Scientist: The target is ketosteroid isomerase from a Gammaproteobacteria bacterium; the sequence may be one domain of it: MMSIEENKKLIKKVLARGLDVMEFLDEDAVWVIPGFGTYRGKQDIYAKLLAPTEKLMESMGSSVITNIIAEGDYVVVESYAKDRMTKSGKPYNNTYCQVYKVVDGLVHEINEYADTAFAKDVFAGG
The starting binder is a minibinder of 87 residues: MTLKEILEEFLTRIEDAFEKDNNEEYAEAMDFLEDQLEKYGKENGDTKLANKIFNKLLFAFMEYTGQNIDGKELRELLSEKYKKFIK

Predicted complex (target, then binder):
Amino acid sequence: MMSIEENKKLIKKVLARGLDVMEFLDEDAVWVIPGFGTYRGKQDIYAKLLAPTEKLMESMGSSVITNIIAEGDYVVVESYAKDRMTKSGKPYNNTYCQVYKVVDGLVHEINEYADTAFAKDVFAGG
Amino acid sequence: MTLKEILEEFLTRIEDAFEKDNNEEYAEAMDFLEDQLEKYGKENGDTKLANKIFNKLLFAFMEYTGQNIDGKELRELLSEKYKKFIK
Repeated sequence: MMSIEENKKLIKKVLARGLDVMEFLDEDAVWVIPGFGTYRGKQDIYAKLLAPTEKLMESMGSSVITNIIAEGDYVVVESYAKDRMTKSGKPYNNTYCQVYKVVDGLVHEINEYADTAFAKDVFAGG
Repeated sequence: MTLKEILEEFLTRIEDAFEKDNNEEYAEAMDFLEDQLEKYGKENGDTKLANKIFNKLLFAFMEYTGQNIDGKELRELLSEKYKKFIK
């Protein structure tokens, strides 16, 4: 079991990678986005969430962490996107609260709370 | 290809990828859609429409595949999303 400081360091690395995060996920990882979808398994996360997101984005910009809290296997991160741009030319600087569970040095669970109304306005809006 | 032909072929590929649980086929279907809509937009002077359809379909794909629905239902939901663009 990693220390809470080691878990925080891991999640800071994950957030710095934008969409390039497959190496941090264990094979049975689950990514939940309440109000949008649930993706079970590392390969499903890639095919059904990460890869299509990559096709929609021009640049991921950076994630600005405003709060990071860890206890046991969990890390909670509050953040906002900066300079995140879609291929359609719309900015997409959402806000997030993500709850990560770390198991054996890998991300096993992600519960991602974002402004899904904003996401729908940007990508599904006319 | 016409817009209708592009969309119908995409939907066929997505349904097949879902039925086979084949992630490489999902990626190939998305590449097909991207390439053909880009070509359609250039050939018809309608790049804005092509981009709009691509964004809506891909975002809907992510949402619906995240809801654990079967491939036939997935095809039906995606078809409904694009039908207003081909009328």
Where does the binder sit?

Colleague: Its helices 2 and 3 cover a target helix running from about Q43 to L56, the neighbouring strand F36 to Y39, and the helix near the target's C-terminus, around A119 to G125. That surface mixes apolar residues (F36, A47, P52, L56, F123) with lysines (K48, K55, K120). Structures and binding changes alike are computed here; none has been measured.

Scientist: Round 1 is N23H. On helix 2, the binder's N23 H-bonds through its side chain to the backbone of target Q43 and rests on target A47. Claim: the N23H variant and the current lead bind the target about equally. True or false?

Colleague: True, about equally, by prediction. The current lead stays unchanged. H23 touches target Q43 and A47 and H-bonds to D44. Probably one polar side chain simply stands in for another.

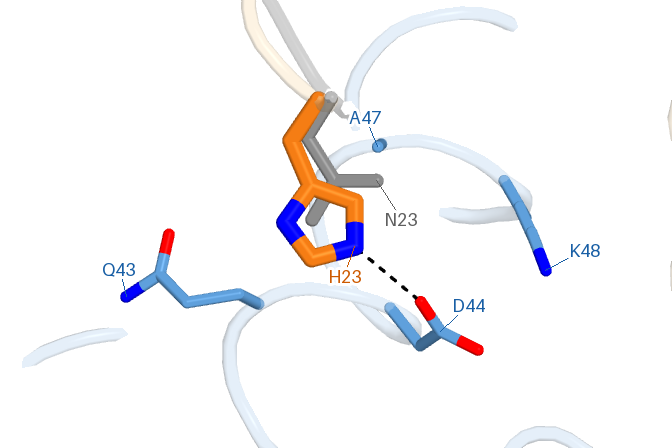
Close-up of N23H, with the old side chain in gray, the new one in orange and target residues Q43, D44, A47 and K48 in blue. Here and below, any dashes link polar atoms that lie close in one sampled model; only those that persist from model to model count as bonds in the text.

Scientist: Round 2 combines N23L, E34D and L58F. N23 is as before; E34, on helix 2, forms salt bridges with target K55 and K87; L58, on helix 3, rests on target P52, K55 and L56. Suppose all three were present. Would this binder become a poorer binder of the target?

Colleague: Yes, a far poorer one is predicted, so the lead stays. L23 keeps contact with Q43 and A47 but has no H-bond, D34 reaches only K55, and F58 touches the same three residues as L58. The lost polar contacts may contribute, though the three substitutions can't be separated.

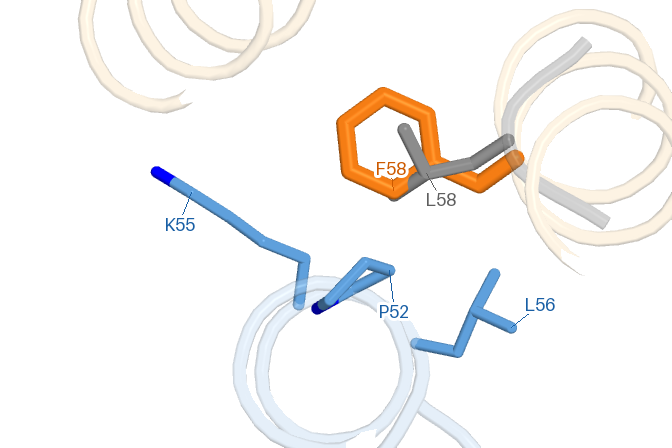
Close-up of L58F, with target residues P52, K55 and L56.

Scientist: Round 3 is Y26L. On helix 2, Y26 lies against target K48. If we make Y26L, do we lose affinity?

Colleague: No, we are predicted to gain it, and Y26L is carried forward as the new lead. L26 still lies against K48, and the binder's N23 now H-bonds to target D44. Perhaps leucine suits the carbon chain of that lysine better, but the contacts explain the gain only in part.

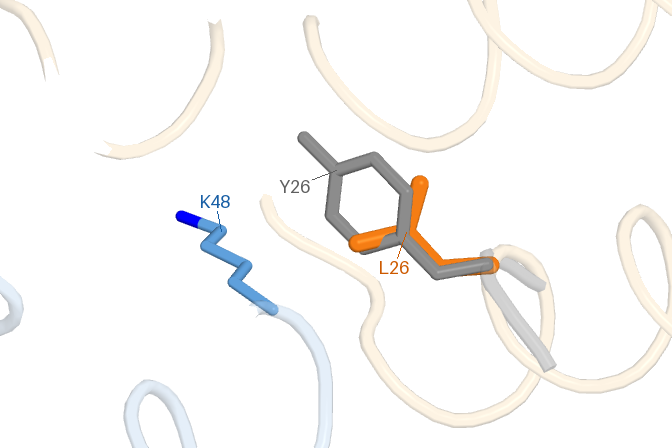
Close-up of Y26L, with target residue K48.

Scientist: Round 4 is F61Y. In the current lead, F61 on helix 3 rests on target P52. In what direction, if any, would F61Y move binding to the target?

Colleague: No direction; it is expected to stay put, and so does the lead. Y61 keeps P52, touches K48, and H-bonds through its side chain to the backbone of target A47. The ring is retained, and the added H-bond may be offset by the cost of burying a hydroxyl.

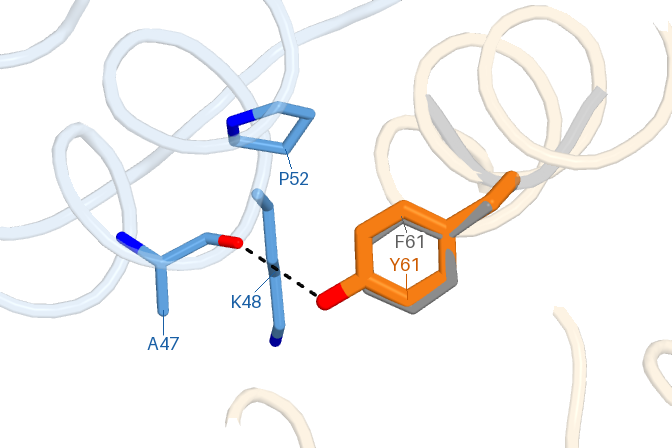
Close-up of F61Y, with target residues A47, K48 and P52.

Scientist: Round 5 is L58I, where L58 touches target P52, K55 and L56. We are trying to decide which designs to keep, so should the L58I variant bind the target worse than the current lead?

Colleague: No, about the same, by prediction; the lead is unchanged. I58 keeps P52 and L56 but lets go of K55. The two side chains are similar in size and equally apolar, which probably explains the tie.

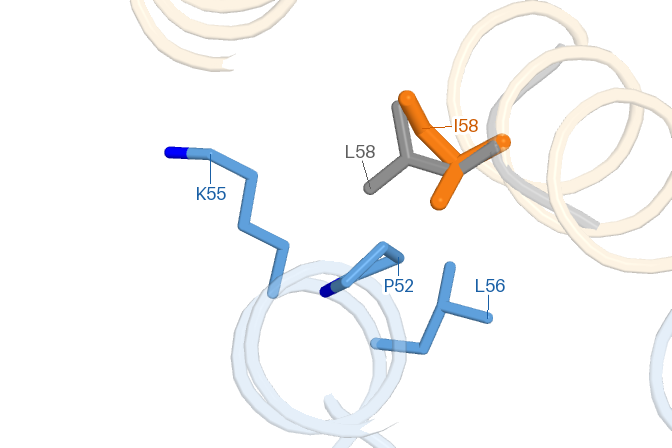
Close-up of L58I, with target residues P52, K55 and L56.

Scientist: Round 6 joins F54I, F59Q and E63Y, all on helix 3. F54 rests on target K55. F59 touches F36, A119, K120, F123 and A124. E63 lies against F36 and forms a salt bridge with K120. Predict the outcome on complex formation with the target.

Colleague: Complex formation is predicted to be disfavoured, and the lead stays. I54 has no steady contact, Q59 keeps F123 and adds L56, and Y63 touches only F36. Elsewhere, the binder's M30 and E34 lose contacts with K55 and K87. A polar glutamine probably fits this apolar pocket poorly, but the blame can't be assigned to one substitution.

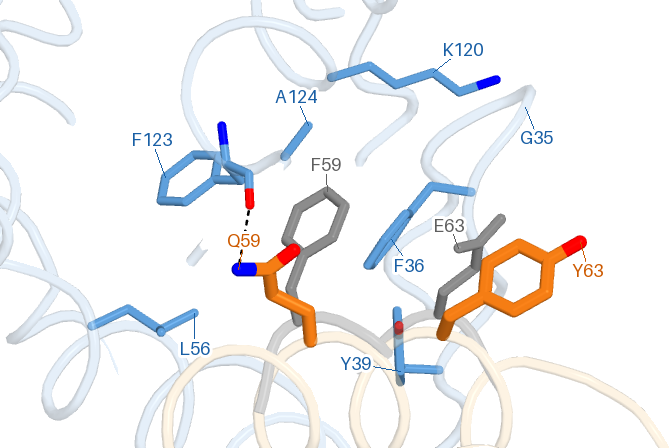
Close-up of F59Q and E63Y, with target residues G35, F36, Y39, L56, K120, F123 and A124.

Scientist: Round 7 is F18L, K56I and E63N. F18, on helix 1, rests on target K48; K56 H-bonds through its side chain to the backbone of A124; E63 is as before. Claim: this variant and the current lead bind the target about equally. True or false?

Colleague: True, about equally, by prediction, and the lead stays. L18 and I56 make only slight contact, while N63 touches F36 and H-bonds to its backbone. That H-bond may offset the lost salt bridge with K120, though compensation among the three can't be ruled out.

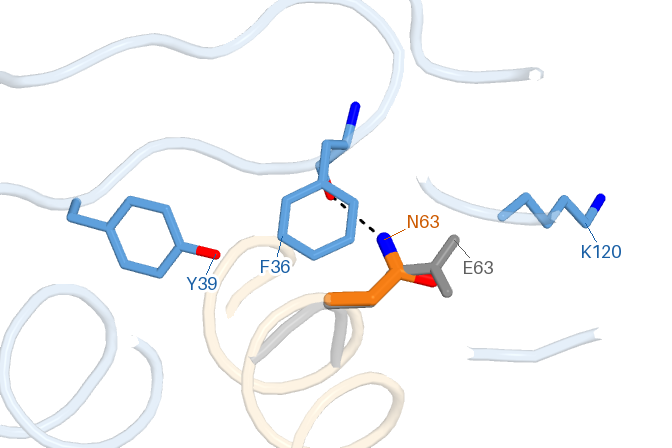
Close-up of E63N, with target residues F36, Y39 and K120.

Scientist: Round 8 takes F18L alone, with F18 lying against target K48. Suppose F18L were present. Would this binder become a poorer binder of the target?

Colleague: No, about as good as before, the prediction says; the lead is kept. L18 makes only slight contact with K48. This single contact on helix 1 apparently contributes little.

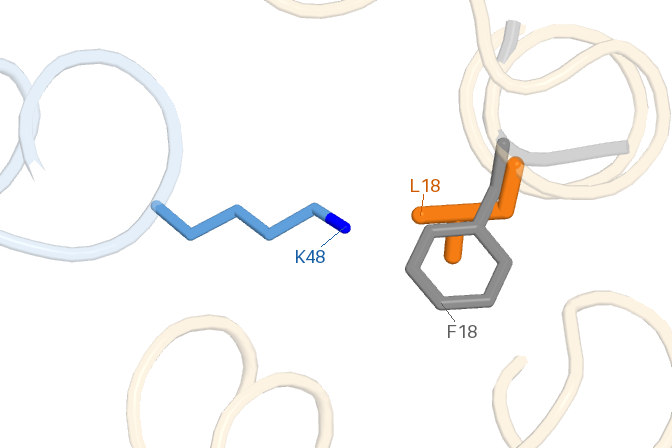
Close-up of F18L, with target residue K48.

Scientist: Round 9 is F18Y, N55W and F61D. F18 touches target K48, N55 on helix 3 touches L56, and F61 rests on P52. If we make these, do we lose affinity?

Colleague: Yes, affinity is predicted to fall, and the lead stays. Y18 keeps K48, and W55 touches L56, K87 and S88, but D61 has no steady contact. The binder's M30, E34 and F54 also lose contacts with K55 or K87. Aspartate is a poor replacement for a ring against proline, which may be the main cost, though the round doesn't isolate it.

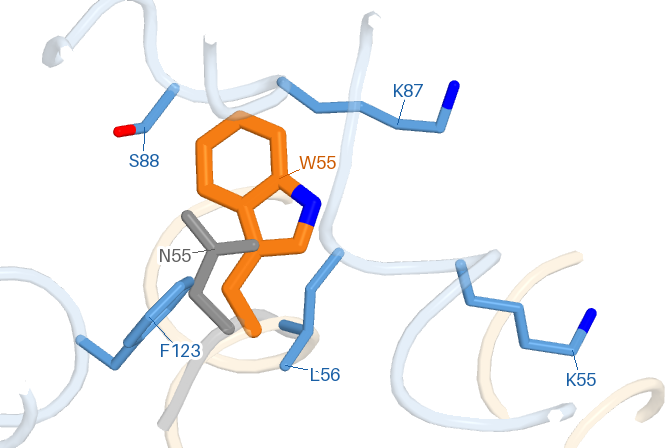
Close-up of N55W, with target residues K55, L56, K87, S88 and F123.

Scientist: Round 10 is L58M, F61R and M62R. L58 touches target P52, K55 and L56; F61 touches P52; M62 touches F36, P52 and T53, and its backbone H-bonds to Y39. In what direction, if any, would these move binding to the target?

Colleague: Downward, by a large predicted margin, so the lead stays. The model can't place this variant reliably, so there are no new contacts to read. Two added arginines near a lysine-rich surface would be expected to repel it, but that is only an inference.

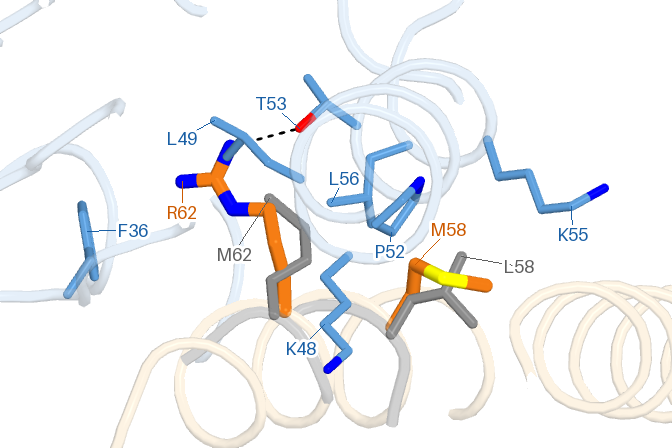
Close-up of M62R and L58M, with target residues F36, K48, L49, P52, T53, K55 and L56.

Scientist: Round 11 is L26R, F54Y and F59A. L26 lies against target K48, F54 against K55, and F59 against F36, A119, K120, F123 and A124. May I ask whether this variant should bind the target worse than the current lead?

Colleague: Yes, far worse than the lead, by prediction; the lead is kept. R26 sits near K48 with the same charge, Y54 only grazes K55, and A59 retains slight contact with L56 and F123. Repulsion at 26 and the lost bulk at 59 are both plausible causes, and can't be told apart here.

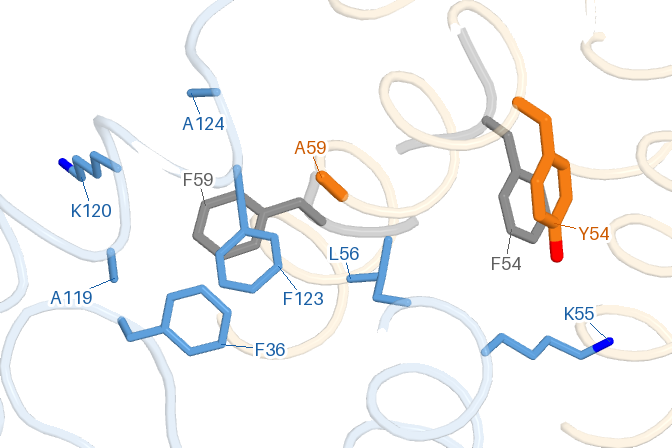
Close-up of F59A and F54Y, with target residues F36, K55, L56, A119, K120, F123 and A124.

Scientist: Round 12 is A27V, M30L and F61Y. On helix 2, A27 has no steady contact and M30 rests on target K55; F61 rests on P52. Predict the outcome on complex formation with the target.

Colleague: Complex formation is predicted to be favoured, and all three substitutions go into the new lead. V27 reaches target Y46 and A47, L30 touches P52 and K55, and Y61 touches A47, K48 and P52 while H-bonding to A47's backbone. Added apolar contact is the likely reason. F61Y alone was about neutral, but A27V and M30L haven't been tested separately.

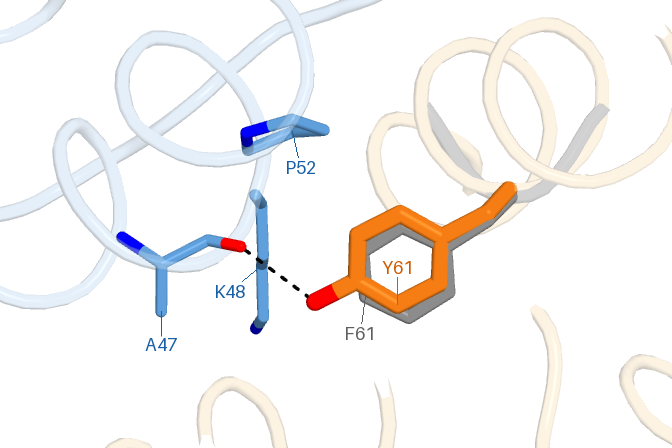
Close-up of F61Y, with target residues A47, K48 and P52.

Scientist: Round 13 is D21G, K52E and L58M. D21, in a loop, sits near target D44 with the same charge; K52, on helix 3, touches G126; L58 touches P52, K55 and L56. Claim: this variant and the current lead bind the target about equally. True or false?

Colleague: True, about equally, by prediction; the lead stays. G21 and E52 have no steady contact, and M58 keeps P52 and L56. Methionine is also apolar, so position 58 probably changes little, though small effects could cancel.

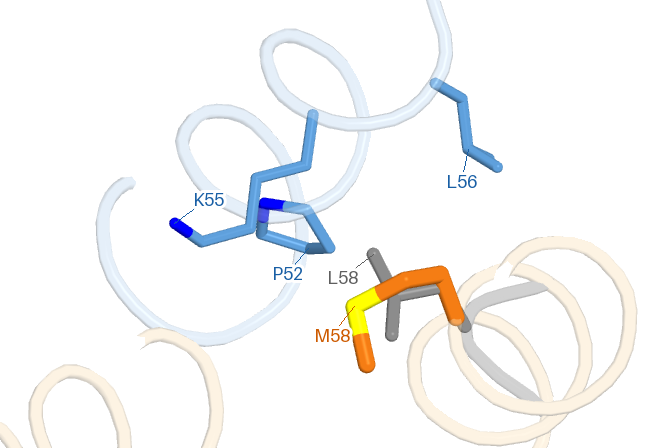
Close-up of L58M, with target residues P52, K55 and L56.

Scientist: Round 14 is Q67Y. Q67, in a loop, H-bonds through its side chain to the backbone of target F36. Suppose Q67Y were present. Would this binder become a poorer binder of the target?

Colleague: No, about as good as before is the prediction, and the lead is unchanged. Y67 only grazes F36. The lost H-bond seems to matter little.

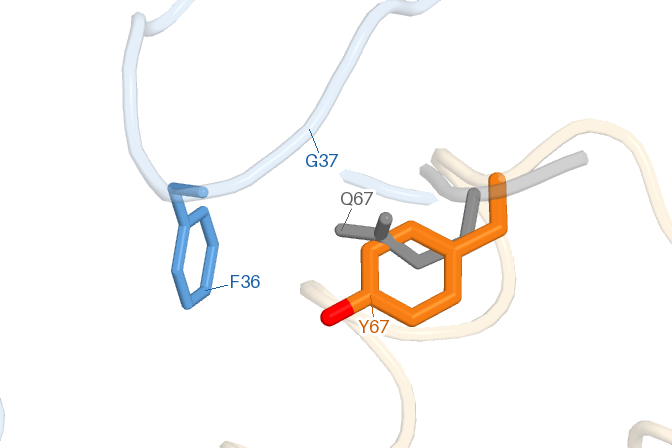
Close-up of Q67Y, with target residues F36 and G37.

Scientist: Round 15 is N23V, F59Y and T65D. N23 H-bonds to target D44 and touches A47; F59 touches F36, A119, K120, F123 and A124; T65, on helix 3, rests on K48. If we make these, do we lose affinity?

Colleague: Yes, affinity is predicted to fall a long way, and the lead stays. V23 touches Q43 and A47 without an H-bond, Y59 keeps all five contacts, and D65 gains a salt bridge with K48. The lost H-bond may hurt, but the contacts don't explain so large a drop.

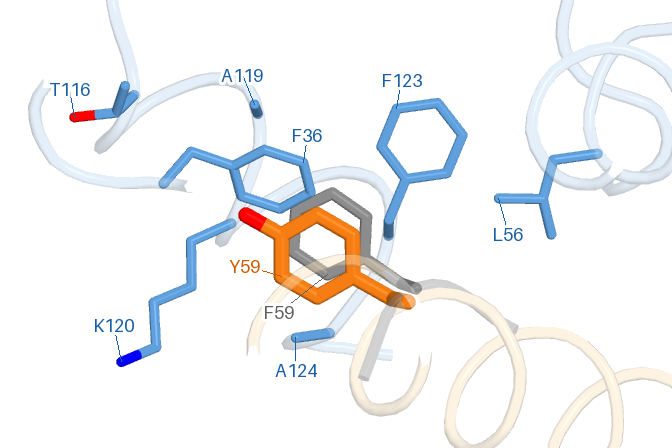
Close-up of F59Y, with target residues F36, L56, T116, A119, K120, F123 and A124.

Scientist: Round 16 is F54Y, F59N and T65Y. F54 rests on target K55, F59 on the same five residues, and T65 on K48. In what direction, if any, would these move binding to the target?

Colleague: Downward, and far, by prediction; the lead stays. Y54 only grazes K55, N59 keeps just F123, and Y65 still touches K48. The binder's F18, E34 and E63 also lose contacts with target lysines. Small, polar asparagine probably can't fill the space of a phenylalanine, though the three substitutions came together.

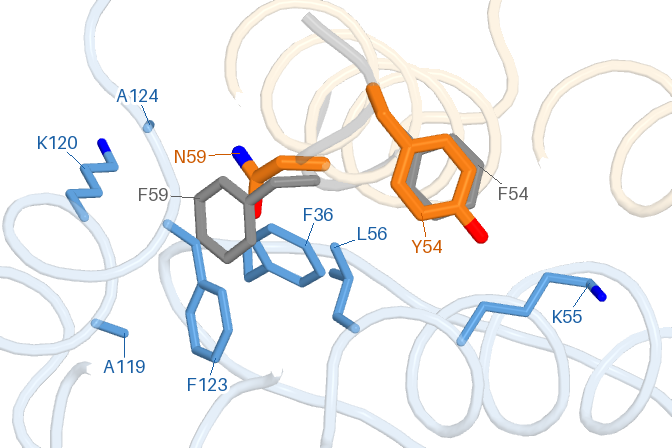
Close-up of F59N and F54Y, with target residues F36, K55, L56, A119, K120, F123 and A124.

Scientist: So which design is the overall best?

Colleague: The lead from round 12, carrying Y26L, A27V, M30L and F61Y. It is predicted to bind better than the start: MTLKEILEEFLTRIEDAFEKDNNEELVEALDFLEDQLEKYGKENGDTKLANKIFNKLLFAYMEYTGQNIDGKELRELLSEKYKKFIK

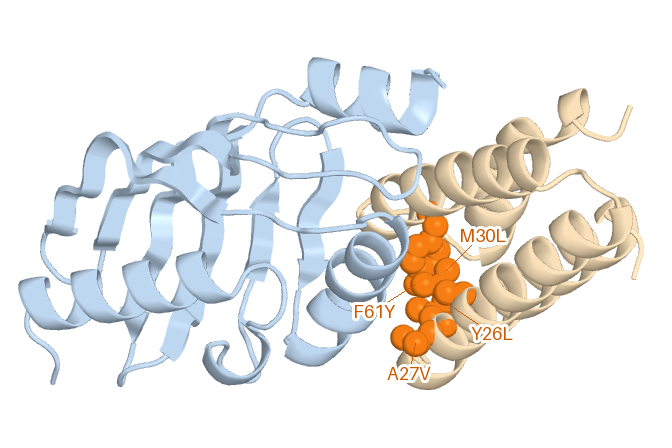
The whole final complex, with the target in pale blue, the binder in pale orange and the side chains that differ from the start as orange spheres.

Scientist: What does this target want from a binder?

Colleague: The predictions favor an apolar core on helix 3. Position 59 keeps phenylalanine against F36 and F123: glutamine, alanine, asparagine and even tyrosine all appeared in losing combinations, though never alone. Position 58 wants an apolar side chain; isoleucine is tolerated alone, and methionine in one combination. Position 61 takes phenylalanine or tyrosine beside P52, while aspartate and arginine appeared only in losing sets.

On helix 2, leucine at 26 is the one gain isolated to a single substitution. Valine at 27 and leucine at 30 came in with a gain, but their shares are unknown. N23 seems best kept polar: histidine is tolerated, while leucine and valine appeared only in poor combinations. D31 and E34 offer acids to K55, a sensible match of charge, though D31 was never varied.

Positions 18 and 67 look forgiving, each from a single-substitution test. What to avoid, as far as the predictions go, is added positive charge facing K48 and K55, and small or polar replacements in the pocket around F59.